# Substitutions in a nanobody designed against a DUF4288 protein

The target is a DUF4288 domain-containing protein from Verrucomicrobiota.

Target sequence: MQGWYSVRSVFRSDRTEDGQPRRSFEERVVLFRAASFEDALAKGEVEAKCYSAHAADSPHYHMLDHLVAYYIHSDEVLCDGDEVWSCFRDMDTSDELFLKKIFEDENESLTNVWRQKPEA

Starting nanobody, numbered sequentially along the chain: QVQLVESGGGLAKPGGSLRLSCVATGTTGRLYPGGWYRQAPGKDRELVAEITYDGDTIYADSVKGRFTISRDDAKNAVYLQMSDLKSEDTAVYYCNIALIYDGDDYYRFRRYWGQGTRVTVSS

Every structure and binding outcome here comes from computation, not from laboratory measurement.

## Trial 1

Q: In the binder's CDR3, Arg111 forms a salt bridge with target Glu45 and touches target Asp65, including through a backbone hydrogen bond. What does R111N do?

A: It is predicted to bind far worse, so the starting design remains the template, the best design so far. No reliable pose emerges. Short, neutral asparagine probably cannot replace the charge pairing.

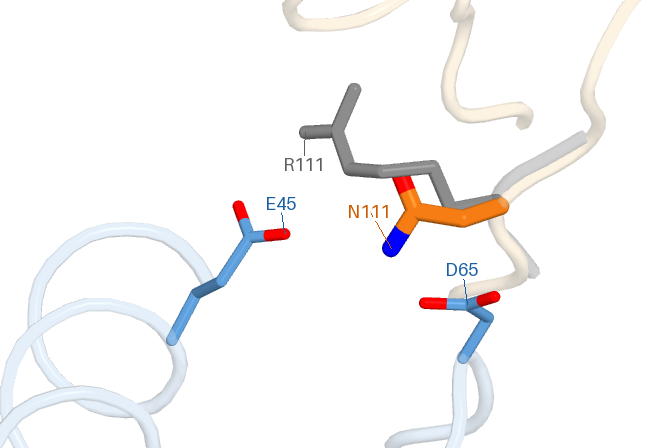
R111N near target Glu45 and Asp65, overlaid on the template's pose, with the old side chain gray, the new one orange and target residues blue. In every panel, a dashed line is a polar contact in that particular model; the description keeps to bonds found in a majority of the models.

## Trial 2

Q: Binder Tyr53, in CDR2, rests on target Glu38, Asp39 and Ala42. In CDR3, Arg108 touches target His66 and Val68, while Phe109 covers target Leu41, Glu45 and Leu67. How do Y53N, R108L and F109V fare together?

A: They are predicted to destabilize the complex severely and are dropped. The binding mode becomes uncertain. Shrinking two aromatics may remove too much surface, though no single substitution can be blamed.

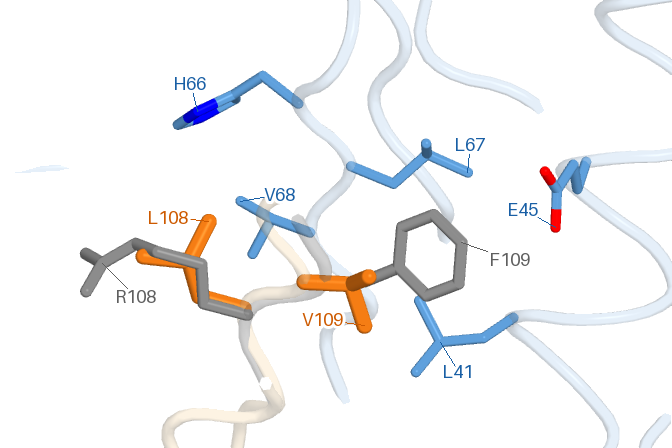
F109V and R108L with target Leu41, Glu45, His66, Leu67 and Val68.

## Trial 3

Q: Binder Arg110 lies against target His66. What comes of R110Y?

A: The variant is predicted to bind better and becomes the template. Tyr110 still leans on His66. Binder Asp105 now touches target His73, and binder Phe109 gains a backbone hydrogen bond to His66, while binder Arg108 largely lets go. The benefit may come from this resettling of the loop.

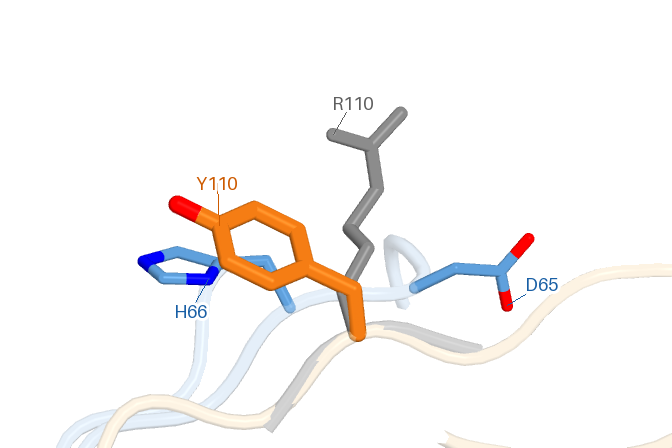
R110Y beside target Asp65 and His66.

## Trial 4

Q: Binder Tyr53 hydrogen-bonds to target Asp39, Asp105 to target Tyr71 and His73, and Arg111 pairs with target Glu45. What about Y53W, D105S and R111W?

A: The set is predicted to be highly damaging and is discarded. It yields no dependable pose. Losing the Arg111 charge could be enough, as trial 1 suggests.

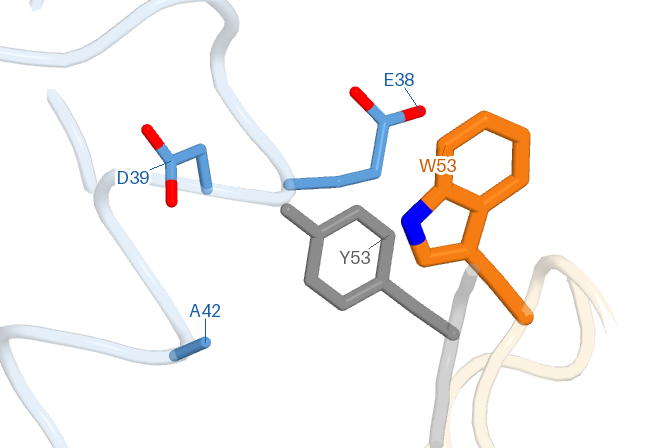
Y53W near target Glu38, Asp39 and Ala42, overlaid on the template's pose.

## Trial 5

Q: Binder Asp105 contacts target Tyr71 and His73, while Arg108 only grazes target Leu67 and Val68. What happens with D105T and R108G?

A: Predicted binding diminishes sharply, and the template stays. The nanobody has no convincing placement. Threonine may suit His73 poorly, or glycine may loosen the loop.

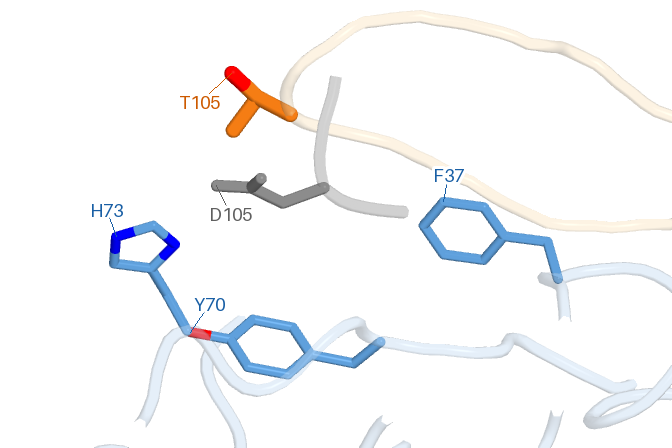
D105T with target Phe37, Tyr70 and His73.

## Trial 6

Q: Binder Asp105 pairs its backbone with target Tyr71, and it touches and hydrogen-bonds to target His73. What does D105G do alone?

A: It is predicted to bind far worse and is not kept. Gly105 retains the backbone bond but loses His73, while binder Tyr107 picks up target Leu41. The aspartate likely helps hold this end of the loop, which glycine leaves more flexible.

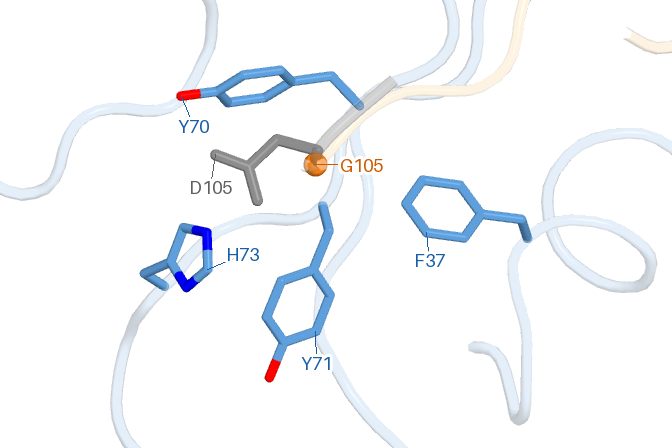
D105G among target Phe37, Tyr70, Tyr71 and His73.

## Trial 7

Q: Binder Ile100, in CDR3, touches target Glu38, and Phe109 sits on target Leu41, Glu45 and Leu67. How do I100Y and F109H perform?

A: A major destabilization is predicted, leaving the template unchanged. No pose is trustworthy. Tyrosine may crowd the target's helix, and polar histidine may be a poor partner for its leucines.

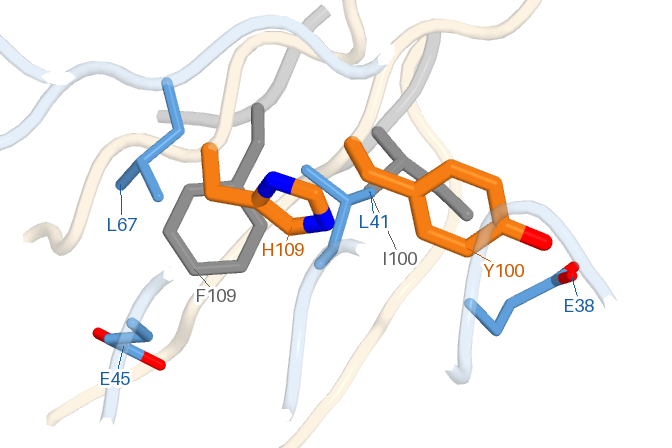
F109H and I100Y near target Glu38, Leu41, Glu45 and Leu67, overlaid on the template's pose.

## Trial 8

Q: Binder Tyr110 rests against target His66. What follows from Y110N?

A: It is predicted to be tolerated, with about the same binding, so the template keeps Tyr110. Asn110 hydrogen-bonds to target His66 and the backbone of target Asp65, and binder Arg108 returns to His66. Meanwhile binder Tyr32 loses target Glu38, and binder Asp105 stops packing on target His73. These shifts may cancel, and a ring seems unnecessary here.

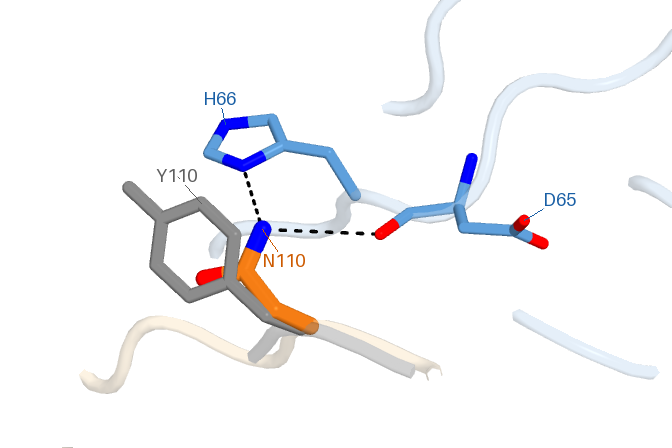
Y110N beside target Asp65 and His66.

## Trial 9

Q: Binder Arg30, in CDR1, makes a salt bridge with target Glu38. What is the effect of R30K?

A: The swap is predicted to diminish binding greatly and is set aside. The pose becomes unreliable even though the charge is preserved. Arginine's reach and its flat guanidinium group, which can grip both oxygens of a carboxylate, probably matter.

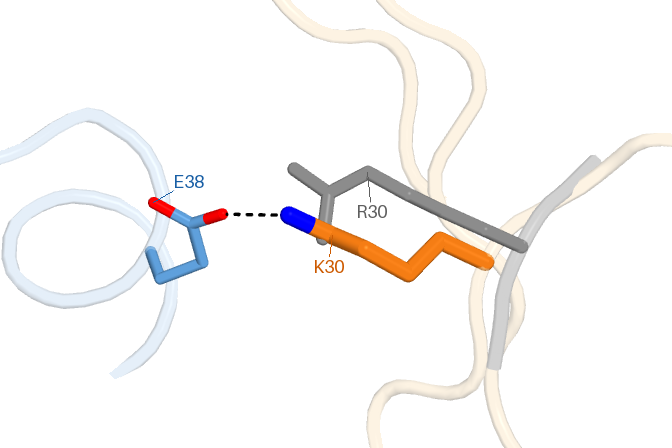
R30K facing target Glu38.

## Trial 10

Q: Binder Arg111 still bridges to target Glu45 and lies along target Asp65. How does R111Y fare?

A: Tyrosine is predicted to be very damaging, so arginine stays. No clear binding mode remains. Together with R111N, this suggests that neither polarity nor bulk replaces a positive charge between these acidic residues.

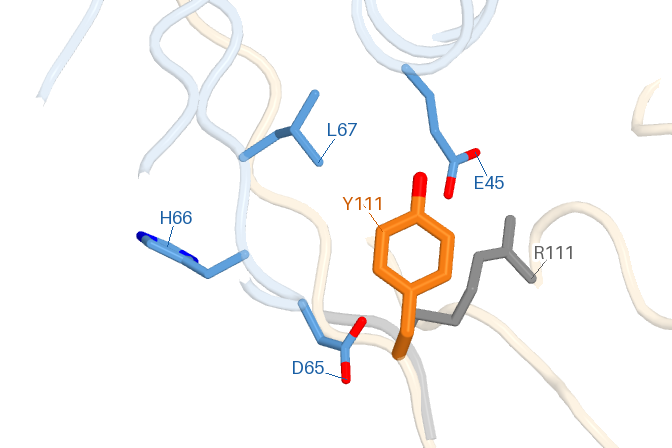
R111Y near target Glu45, Asp65, His66 and Leu67, overlaid on the template's pose.

## Trial 11

Q: Binder Tyr53 covers target Glu38, Asp39 and Ala42, and Ile100 also touches Glu38. What do Y53M and I100L bring?

A: The pair is predicted to bind much worse and goes no further. Its placement is uncertain. Methionine lacks tyrosine's flat ring and hydroxyl, a plausible cause, though leucine's different branching could contribute.

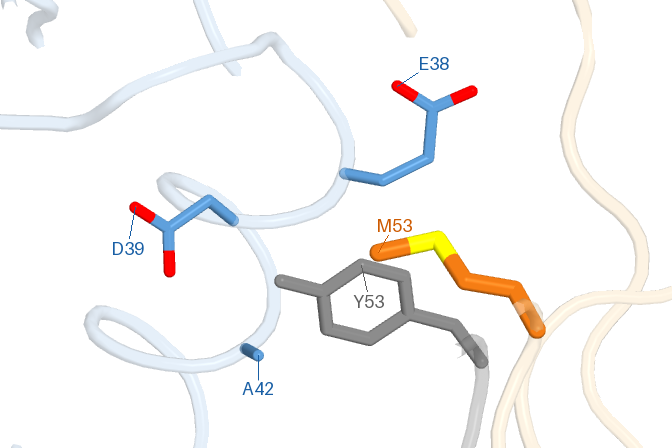
Y53M with target Glu38, Asp39 and Ala42.

## Trial 12

Q: Binder Tyr32, in CDR1, touches target Glu38 and Leu41 and hydrogen-bonds to the backbone of target Glu38 and Ala42. Binder Phe109 contacts target Leu41, Glu45 and Leu67. What about Y32F with F109L?

A: Together they are predicted to stabilize the complex, and both enter the template. Phe32 gives up the hydrogen bonds and packs against Glu38, Leu41 and Ala42. Leu109 leaves Glu45 but keeps both leucines and its backbone bonds, while binder Tyr106 loses target Ser86. A better nonpolar fit around Leu41 may explain the gain, which belongs to the pair.

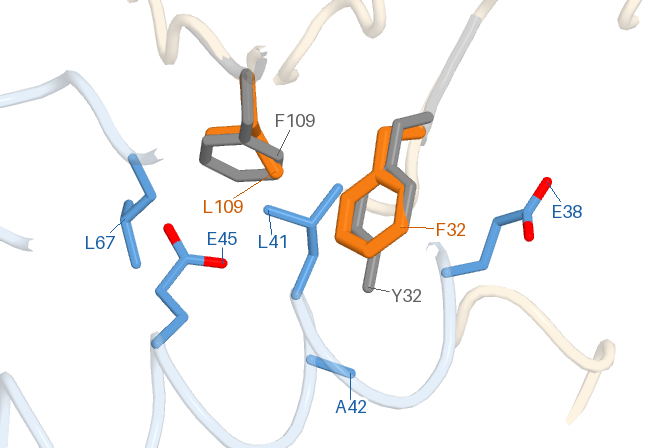
F109L and Y32F with target Glu38, Leu41, Ala42, Glu45 and Leu67.

## Trial 13

Q: Binder Tyr53 bonds to target Asp39, Tyr106 lies on target Val68 and Tyr70, and Leu109 meets target Leu41 and Leu67. How do Y53D, Y106V and L109F turn out?

A: They are predicted to be strongly damaging, and none is retained. No credible pose is found. Earlier templates accommodated Phe109, so the likelier causes are an aspartate facing the target's acidic helix and the lost ring at 106.

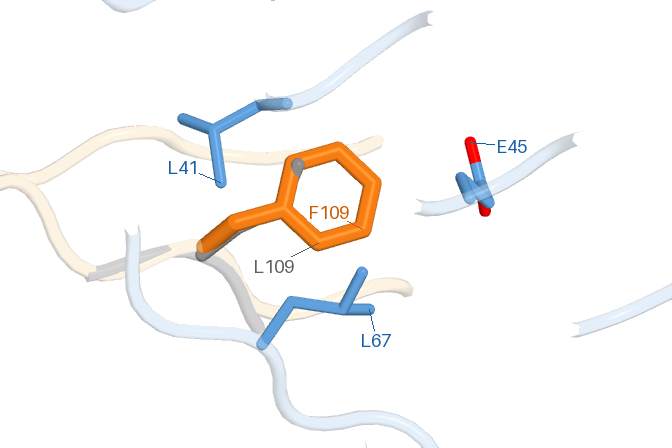
L109F with target Leu41, Glu45 and Leu67.

## Trial 14

Q: Binder Ile100 touches target Glu38, Arg108 brushes target His66, Leu67 and Val68, and Tyr110 rests on His66. What results from I100V, R108D and Y110R?

A: This variant is predicted to bind worse, so the template holds. Val100 contacts target Leu41 instead. Asp108 hydrogen-bonds to His66 and packs on it and Val68. Arg110 stays on His66, but binder Leu109 loses its backbone bond there. These contacts do not clearly explain the decline.

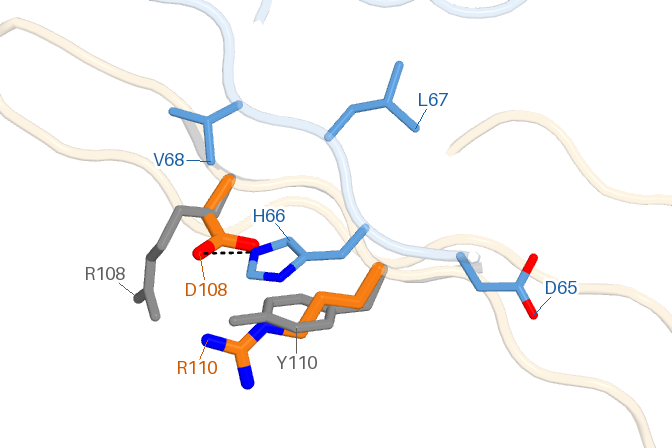
R108D and Y110R with target Asp65, His66, Leu67 and Val68.

## Trial 15

Q: Binder Arg30 and Arg111 pair with target Glu38 and Glu45, and Tyr106 covers target Val68 and Tyr70. What do R30K, Y106F and R111Y do?

A: Predicted binding falls steeply, and the set is dropped. There is no reliable pose. Each arginine substitution was already predicted to be very damaging alone, so this says little about Y106F.

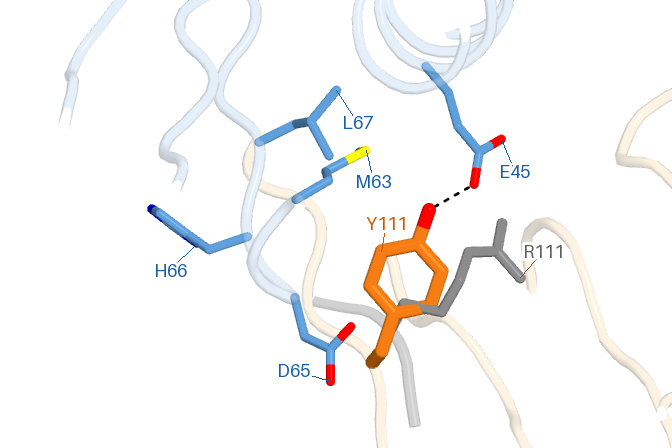
R111Y with target Glu45, Met63, Asp65, His66 and Leu67.

## Trial 16

Q: Binder Ala98, in CDR3, has no lasting target contact. Arg108 skims target His66, Leu67 and Val68, and Tyr110 touches His66. What comes of A98G, R108D and Y110R?

A: The combination is predicted to boost binding and becomes the template. Gly98 makes no steady contact, Asp108 hydrogen-bonds to His66, and Arg110 packs against it. Binder Ile100 gains target Leu41, while binder Tyr53 and Leu109 lose hydrogen bonds to target Asp39 and His66, respectively. Trial 14 shared R108D and Y110R, so the difference lies in adding Gly98, keeping Ile100, or both, perhaps through how the loop settles.

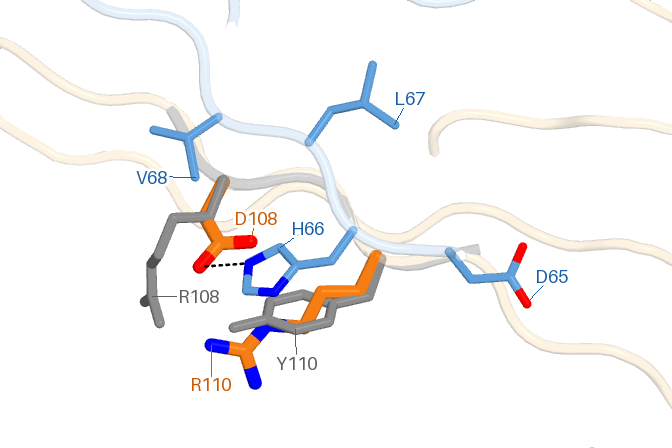
R108D and Y110R beside target Asp65, His66, Leu67 and Val68.

## The final design

The best design overall comes from trial 16 and is predicted to bind far better than the start, with a confidently modelled interface. It carries Y32F, A98G, R108D and F109L, with position 110 back to arginine.

Final sequence: QVQLVESGGGLAKPGGSLRLSCVATGTTGRLFPGGWYRQAPGKDRELVAEITYDGDTIYADSVKGRFTISRDDAKNAVYLQMSDLKSEDTAVYYCNIGLIYDGDDYYDLRRYWGQGTRVTVSS

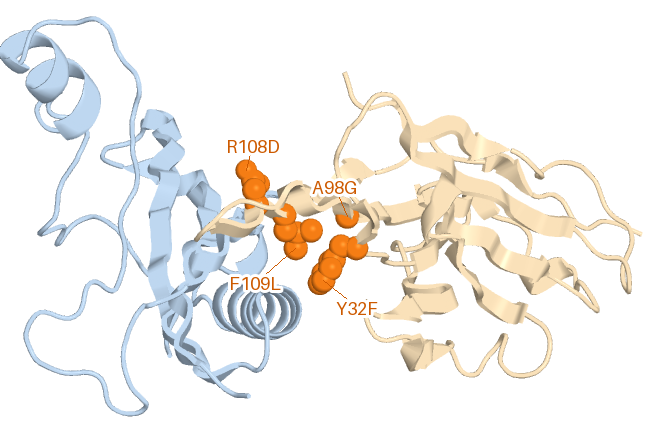
The final complex, with the target pale blue, the binder pale orange and side chains that differ from the start as orange spheres.

## What this target wants

The predictions favor arginines at binder positions 30 and 111, paired with Glu38 and Glu45 on the target's helix. Between those acids, target Leu41 and Ala42 suit nonpolar partners, supplied by binder Phe32, Tyr53, Ile100 and Leu109. Every variant replacing Tyr53 fares poorly, though each also carries other substitutions.

CDR3 runs along a target strand, with backbone hydrogen bonds from binder Asp105, Tyr107 and Leu109 to target Tyr71, Ala69 and Leu67. The models favor keeping Asp105 beside target His73, and retain binder Tyr106 over target Val68 and Tyr70 and binder Tyr107 against target Phe37. Binder positions 108 and 110, near target His66, are more permissive, accepting arginine or aspartate at 108 and arginine, tyrosine or asparagine at 110, depending on context.

The predictions argue most clearly against lysine at 30, neutral residues at 111 and glycine at 105. Valine or histidine at 109 and replacements for Ile100 also warrant caution, although they appear only in combinations.